Reading a minibinder interface on molybdenum cofactor carrier protein

A loop histidine, with several binder residues gathered around it, is the landmark of this site on the molybdenum cofactor carrier protein of Nitrospirales. Beside it lie hydrophobic strand residues, helices and an arginine-bearing loop.

Target sequence: MIQRSVDISRALHHYPQRRKIIGVIGSSAIELSQSQQQLPYCVGKWIAEANCHLLTGGGPGVMAAASKGFCAVSSRTGLSIGVIPHGKPVEMYPNSWIELPVYTHLRGENPKGEDSRNHINVRSSHAIVAFPGGIGTLAEVELAVAREVACPIVLCLRGQEIIGGLGAEALRNFGVPVVSDLDAIIEFLNTALAQVVV

Starting binder, 86 residues: SAEERIERAFREYLRRNGASTDRSQRAEAAMEFIEELARELGVDIEDFLSIYRILIDAVFANPPSADDFIRYFAQFAANFFRAVRR

Co-folded model of the target and the binder:
């Protein structure tokens, strides 16, 4: 009892991480094209092959594409995890490829607030891959680069693709790598995960 | 359902152990409860604990009511055991 009466949040913070957790973020648009889904799907597949957990917001779009790719790897040892915000439509959240939905009381109304699901997802990730998306995706990028979080993050943008209205040049001003293909994403992830002490 | 059974068992655990209205004490009790359940089911508790942090961070960011915490915890536990059984 005495050992367990210590601040449980502090105890869990120091608990050994058995599997690394890789976050994937991007547009929640239902009508993503096949070409827009391809790289998220391949990244999800790689995460599963690397025996990591996949973490998303559990919704459609980029999140569903990555989750689908993850679940396509039958030999995976990690889980497709989705942190589900309160009040989202049940037909959209969780998507069909979430193996472990974590339901929360948190709403998604303020994308950077302490009570946002985005804050939890960024804090829980050992590395993040971001794809094109809107203001919510940009908020997650900003949370990841914030000094108190400092989560390794790579942005994958092709051509004129944007995050929250910002193109690749503007996003590089955050000090975050911007890449355009799967091999570069994988190189980033290998480097970032090698630096994580488990 | 598995969720309903876990919820009832956890509420009984809290009652039996003098359940507190304090959220840290409920989170600690939940951890103790699931450690015993995982041992009984032969599930690796370290894998559970590494993911449980996600739920606890959400709870501490904006604390729910005691009843809501119990329901979210029971959902988490049931979903976790289902996912690892696959």
């Amino acid at each position: 009892m005495i050992q367990r009466s210590v601040d449980i949040s502090r105890a869990l913070h120091h608990y050994p991480q058995r599997r690394k957790i890789i976050g994937v973020i991007g547009s929640s648009a239902i009508e993503l094209s096949q070409s827009q889904q391809q790289l998220p799907y391949c990244v999800g597949k790689w995460i599963a092959e690397a025996n990591c957990h996949l973490l998303t917001g559990g919704g459609p779009g980029v999140m569903a594409a990555a989750s689908k790719g993850f679940c396509a790897v039958s030999s995976r040892t990690g889980l497709s995890i989705g942190v589900i915000p309160h009040g989202k439509p049940v037909e959209m959240y969780p998507n069909s490829w979430i193996e472990l939905p974590v339901y929360t009381h948190l709403r998604g109304e303020n994308p950077k607030g302490e009570d946002s699901r985005n804050h939890i997802n960024v804090r829980s990730s050992h590395a993040i891959v971001a794809f094109p998306g809107g203001i919510g995706t940009l908020a997650e990028v900003e949370l990841a680069v914030a000094r108190e979080v400092a989560c390794p993050i790579v942005l994958c943008l092709r051509g004129q693709e944007i995050i929250g209205g910002l193109g690749a040049e503007a996003l590089r001003n955050f000090g975050v790598p911007v890449v355009s293909d799967l091999d570069a994403i994988i190189e980033f992830l290998n480097t970032a995960l090698a630096q994580v002490v488990v | 359902s598995a969720e309903e059974r876990i919820e009832r068992a956890f509420r009984e655990y809290l009652r039996r152990n003098g359940a507190s209205t304090d959220r840290s004490q409920r989170a600690e009790a939940a951890m103790e409860f699931i450690e015993e359940l995982a041992r009984e089911l032969g599930v690796d508790i370290e894998d559970f604990l590494s993911i449980y942090r996600i739920l606890i961070d959400a709870v501490f960011a904006n604390p729910p009511s005691a009843d809501d915490f119990i329901r979210y915890f029971a959902q988490f536990a049931a979903n976790f055991f289902r996912a690892v059984r696959r």

All structures and effects of edits here come from computer predictions, not measurements. Each candidate edits the binder's parent sequence, the best so far, and replaces it only by doing better.

How does Asp47Tyr/Ala58Asp/Ala61Pro/Phe76Tyr fare, given that Ala58 rests on target Thr104, Leu106 and Ile120, Phe76 meets target Val102, and the other two make only glancing contact? It is expected to be a much weaker binder. The binder shifts, Tyr47 reaches target Leu79, and Asp58 finds no steady partner. A charge in that largely nonpolar niche, or a helix-disrupting proline, could be responsible.

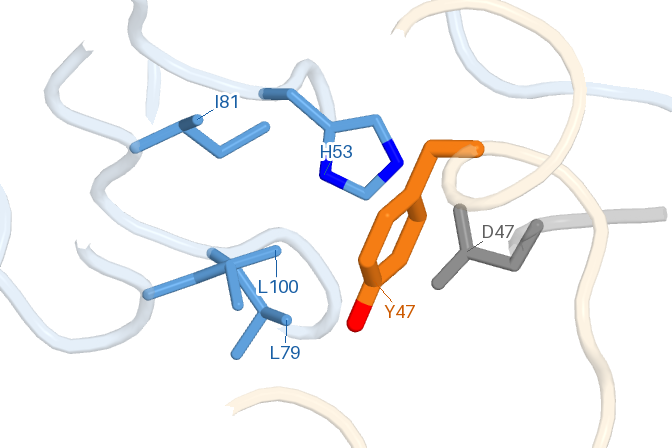
Asp47Tyr near target His53, Leu79, Ile81 and Leu100, with the old binder overlaid on the new pose (old side chain gray, new orange, target blue). Each close-up shows one of several predicted models, with close polar atoms joined by dashes; the text follows the consensus of the predictions, so the two can differ.

What follows from Glu46Trp/Ile54Leu/Phe80Tyr/Val84Pro, where Ile54 touches target Ser124, Phe80 touches target Leu100, and the others skim the surface? The candidate underperforms in silico. Trp46 spreads over target Tyr15 and Gln17 through Arg19, but the binder moves and loses packing on target Ile8, Leu12 and His53, perhaps outweighing that gain.

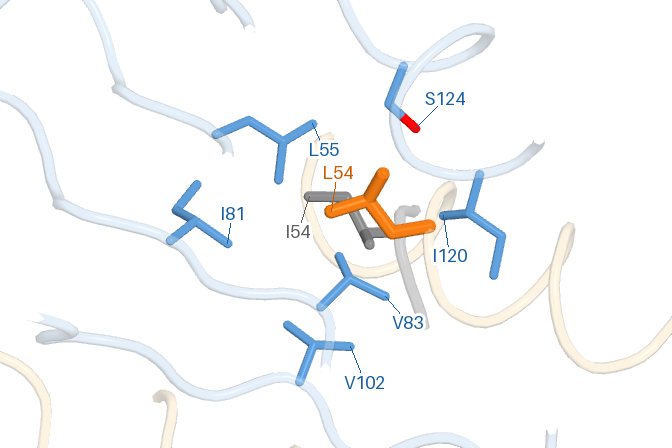
Ile54Leu with target Leu55, Ile81, Val102, Ile120 and Ser124.

What about Glu3Arg/Glu46Asp/Ile51Val/Tyr72Asp? The glutamates touch little or nothing, Ile51 contacts target His53, Ile81 and Leu100, and Tyr72 covers target Tyr103 through His105. The set is computed to be unfavorable. Val51 no longer reaches Leu100, and Asp72 offers only a hydrogen bond to His105, so smaller side chains probably sacrifice useful packing.

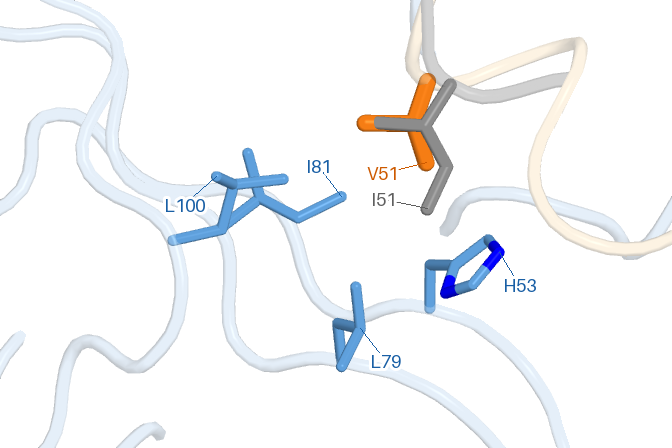
Ile51Val with target His53, Leu79, Ile81 and Leu100.

Asn79 packs against target Pro101 and hydrogen-bonds to its backbone; what does Asn79Lys do? It yields what is expected to be a weaker binder. Lysine keeps the packing but loses the bond, suggesting that the short amide suits this backbone.

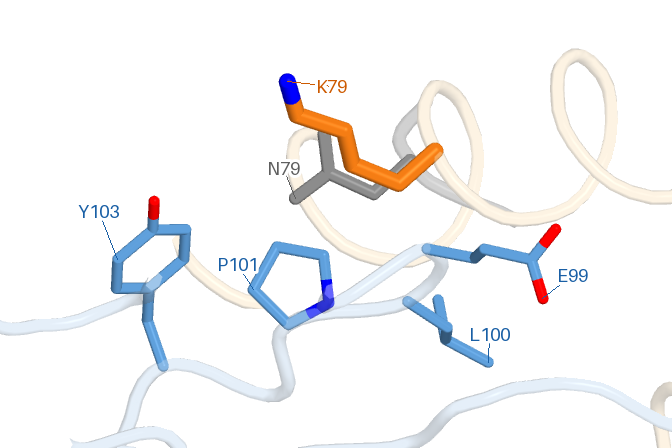
Asn79Lys with target Glu99, Leu100, Pro101 and Tyr103.

Does Arg86Gln matter, at a terminal residue with no steady target contact? It is computed to be about neutral and is not kept. Gln86 merely brushes target Glu99, so little seems to be exchanged.

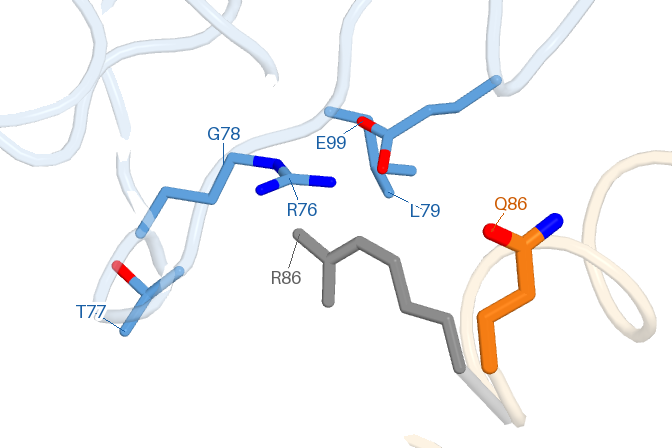
Arg86Gln with target Arg76, Leu79 and Glu99.

Ala61 only grazes target Glu114 and Ile120; how does Ala61Tyr compare? It outperforms in silico and becomes the parent sequence. Tyr61 packs on target His119, plausibly filling space that alanine cannot reach, although contacts elsewhere also rearrange.

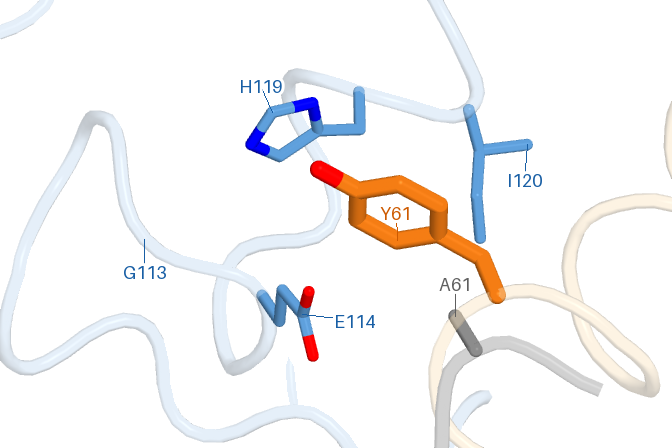
Ala61Tyr with target Gly113, Glu114, His119 and Ile120.

With Glu35 now lying against target Tyr15, what is the effect of Glu35Trp? The edit is computed to be unfavorable. Trp35 meets target Ile8 instead, and binder Asp47 stops packing on target Arg19. The new hydrophobic contact apparently fails to repay these losses.

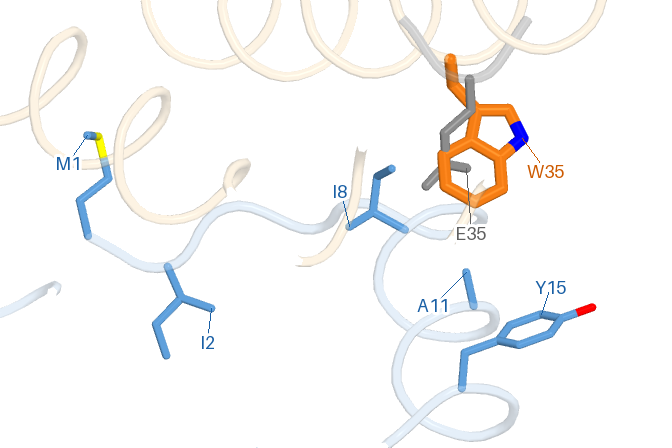
Glu35Trp with target Ile8, Ala11 and Tyr15.

How does Tyr52Phe/Pro64His/Ala83His/Arg86Gln compare? Tyr52 brushes target Leu12, Pro64 sits on target His105, Ala83 meets target Leu79, and Arg86 now forms a salt bridge with target Glu99. The candidate underperforms badly in silico. His64 hydrogen-bonds to His105, but the binder shifts, the salt bridge disappears, and Ile51 leaves target His53 and Leu100. Losing proline's rigidity may loosen the binder's loop.

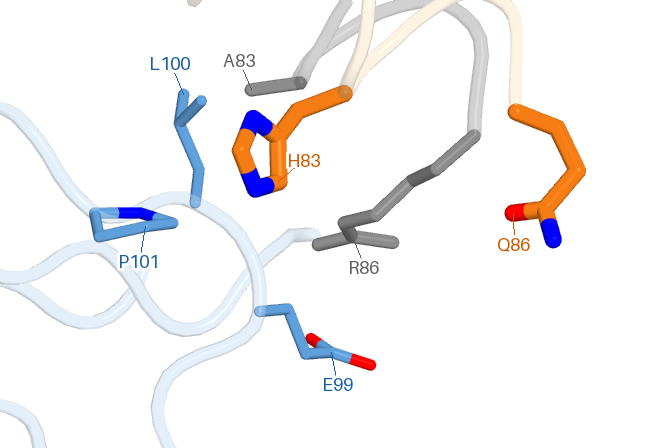
Ala83His/Arg86Gln with target Glu99, Leu100 and Pro101, the old binder overlaid on the new pose.

What happens with Glu28Gln/Glu32Gln/Pro63Arg/Pro64Arg, where the glutamates have little or no target contact and both prolines lie by target His105? This is expected to be a far weaker binder. Arg64 bonds to His105, yet the binder moves, losing Ser50's hydrogen bond to target Arg19. A floppier loop or added positive charge might explain it.

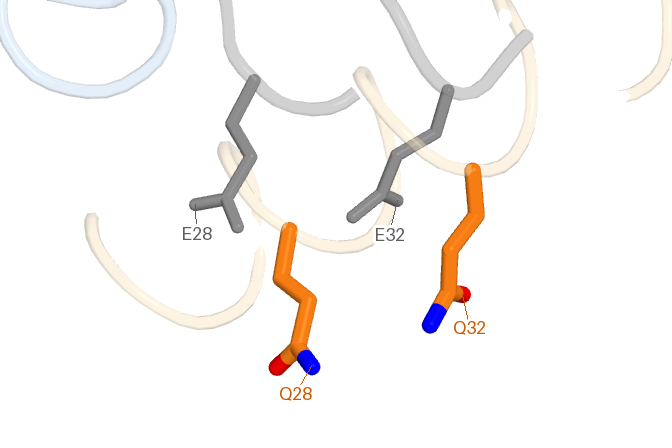
Glu28Gln/Glu32Gln, the old binder overlaid on the new pose, with no target residue near enough to draw.

Where does Glu35Leu/Asp47Glu/Phe60Val/Ala83Arg land? In order, the old residues meet target Tyr15, grip Arg19, graze Ile8 and touch Leu79. The combination is computed to be unfavorable. Glu47 keeps the salt bridge to Arg19 but loses the packing and backbone bond, so side-chain length may matter. Arg83 pairs with target Glu99 while approaching the like-charged target Arg76.

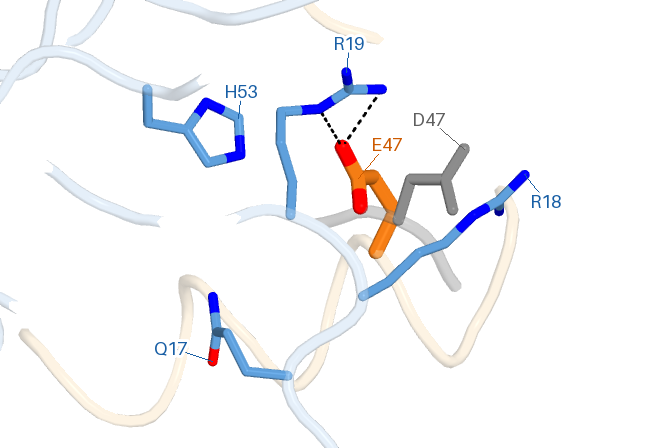
Asp47Glu with target Gln17, Arg18, Arg19 and His53.

And Glu35Leu/Glu36Met/Arg39Tyr/Leu49Met, where Glu35 and Leu49 share target Tyr15, Leu49 also touches target Arg18, and the middle two lack steady partners? It underperforms in silico. The binder shifts, and Leu35 and Met49 both leave Tyr15 for target Leu12, possibly a poor trade.

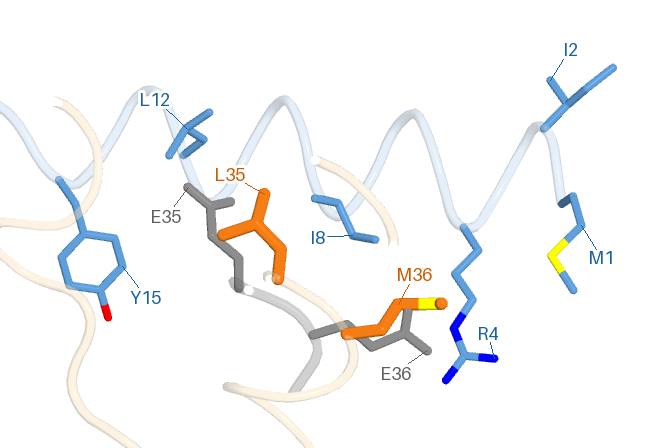
Glu35Leu/Glu36Met with target Ile8, Leu12 and Tyr15.

What comes of Glu28Trp/Ser50Tyr/Ile54Tyr/Ala58Leu? Ser50 bonds to the backbone of target Arg19, Ile54 now nestles against target Leu55, Ile81 and Val102, and the other two make slight contact. A much weaker binder is expected. Tyr50 loses the bond, Tyr54 trades its strand contacts for target Ile120, and Leu58 meets target His105. The binder's third helix probably lacks room for this much bulk.

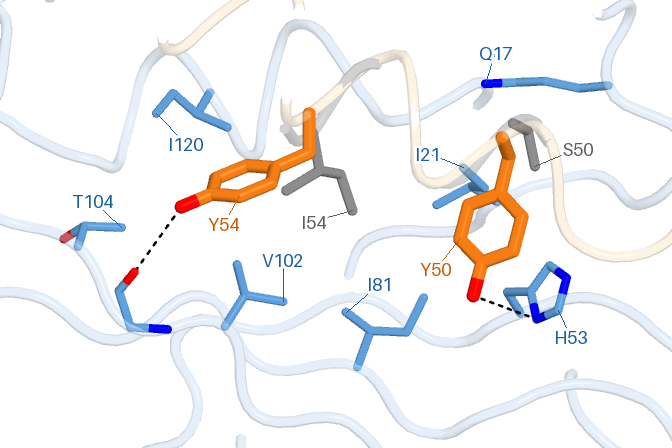
Ile54Tyr/Ser50Tyr with target Ile21, His53, Ile81, Val102 and Ile120.

Glu32 has no steady target partner; what does Glu32Gly change? The edit is computed to be unfavorable. Gly32 has no partner either, while binder Asp47 and Phe48 lose packing. Local contacts do not explain this, though glycine may destabilize the helix.

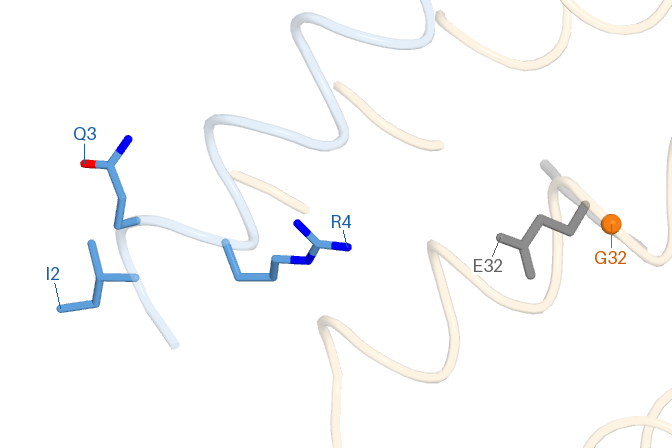
Glu32Gly with target Ile2, Gln3 and Arg4.

How does Leu49Tyr/Ser50Asp/Ala58Ser/Phe60Glu fare? Leu49 touches target Tyr15 and Arg18, Ser50 holds target Arg19 and Ile21, and Ala58 and Phe60 make only light contact. It is expected to be a stronger binder, and all four edits enter the parent sequence. Asp50 forms a salt bridge with target Arg19 and hydrogen-bonds to target His53 and the Arg18 and Arg19 backbone. Tyr49 lies on target Tyr15 and Pro16, Ser58 fits against target Thr104 and Ile120, and Glu60 bonds to target Ser9 despite the nearby target Asp7. Better polar matching is a likely reason, though no edit is isolated.

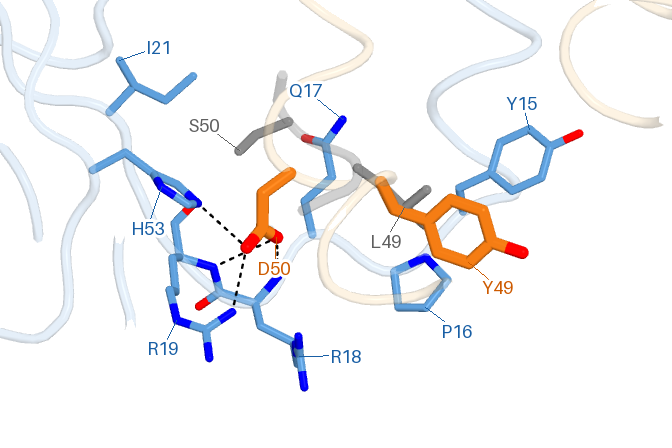
Ser50Asp/Leu49Tyr with target Tyr15, Pro16, Arg18, Arg19 and His53.

What does Glu46Gln/Tyr49Val/Arg53Glu/Glu60Gln do? Glu46 pairs with target Arg18, binder Arg53 bonds to the backbone of target Arg123 and Ser124, and Tyr49 and Glu60 sit as just described. It underperforms heavily in silico. The binder shifts, Glu53 turns to target Ser9, and Gln60 loses contact. Carboxylate cannot donate hydrogen bonds as arginine does, which may contribute, along with the lost salt bridge.

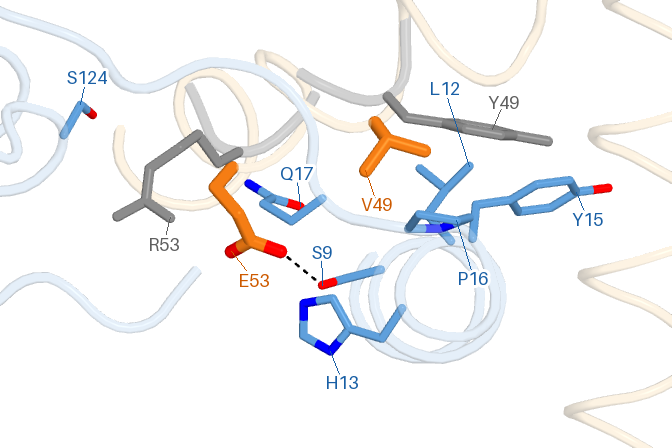
Arg53Glu/Tyr49Val with target Ser9, Leu12, Tyr15, Gln17 and Ser124.

Asn62 packs on target Leu106 and hydrogen-bonds to target His105 and Glu114; how does Asn62Asp compare? It is computed to be unfavorable. Only the bond from its own backbone to His105 survives. Aspartate probably cannot replace the amide as a donor to the Glu114 backbone, and it brings negative charge to an acidic loop.

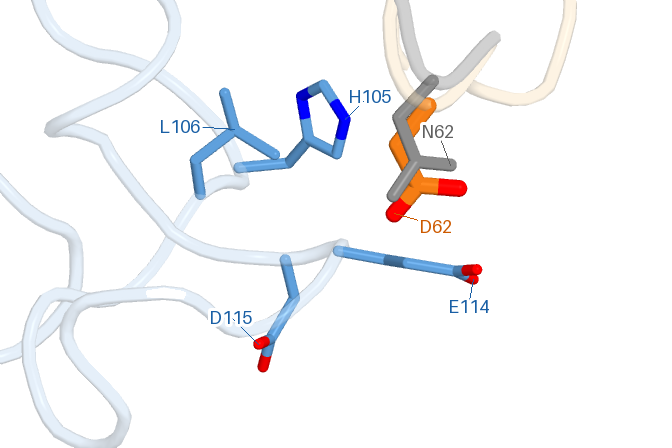
Asn62Asp with target His105, Leu106, Glu114 and Asp115.

What about Asp47Gln/Asp57Lys/Glu60Lys/Pro64Ala? In order, the old residues engage target Arg18 and Arg19, Arg123 and Ser124, Ser9, and His105. The candidate is expected to be a far weaker binder. It shifts, Gln47 forfeits the salt bridges, Lys57 lies against target Arg123, and Lys60 and Ala64 lose contact. Removing acids that face arginines is a plausible cause.

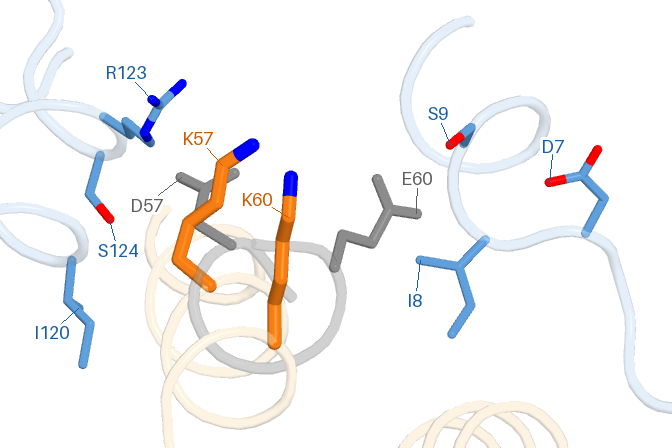
Asp57Lys/Glu60Lys with target Asp7, Ser9, Ile120, Arg123 and Ser124.

How does Glu35Gln/Asp44Leu/Asp50Phe/Ile54Leu turn out? Glu35 skims target Tyr15, the aspartates hold target Arg18 and Arg19, and Ile54 rests on target Ile21 and Ile81. It is computed to be highly unfavorable. Leu44 loses contact, while Phe50 and Leu54 move to the target helix bearing Ile120 and Ser124. Without these two acidic anchors, the binder seems to slip.

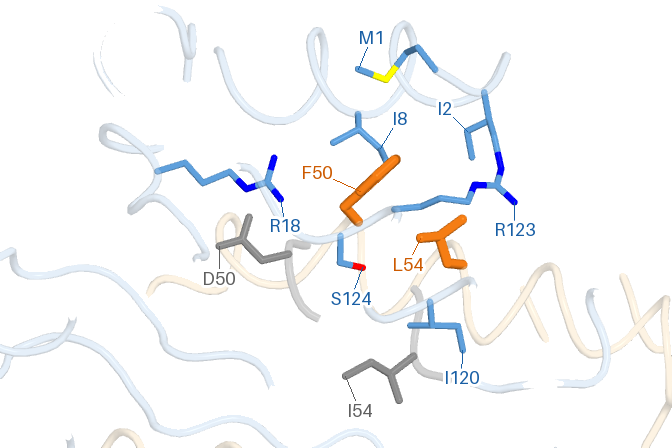
Asp50Phe/Ile54Leu with target Arg18, Ile120, Arg123 and Ser124, the old binder overlaid on the new pose.

The best design carries Leu49Tyr/Ser50Asp/Ala58Ser/Phe60Glu/Ala61Tyr. It far outperforms the start in silico, and its interface is predicted with confidence.

Final sequence: SAEERIERAFREYLRRNGASTDRSQRAEAAMEFIEELARELGVDIEDFYDIYRILIDSVEYNPPSADDFIRYFAQFAANFFRAVRR

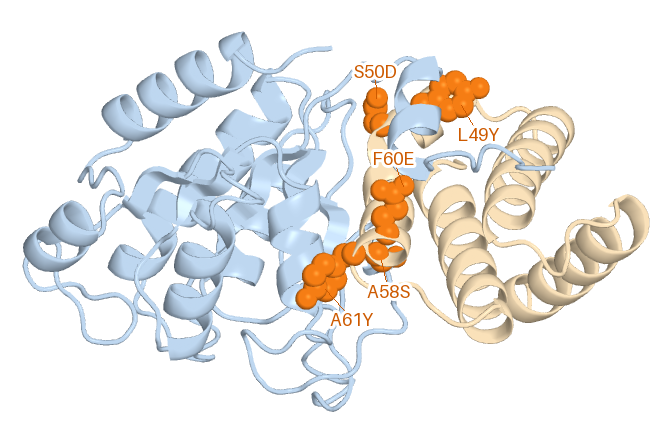
The final complex, target pale blue and binder pale orange, with side chains that differ from the start as orange spheres.

The predictions favor acids at binder positions 44, 46, 47 and 50 facing target Arg18 and Arg19, isoleucines at 51 and 54 against the target's strands, and a small residue at 58. Single edits give the clearest support for Tyr61 beside target His119 and for Asn62 and Asn79 bonding to target backbone. Grouped edits point more tentatively to Tyr49 on target Tyr15, Arg53 and Asp57 by target Arg123 and Ser124, Glu60 at target Ser9, and Pro64 and Tyr72 around target His105. They argue against bulk at 50, 54 or 58, charge reversals along the third helix, glycine at 32, and trading established hydrogen bonds for packing alone.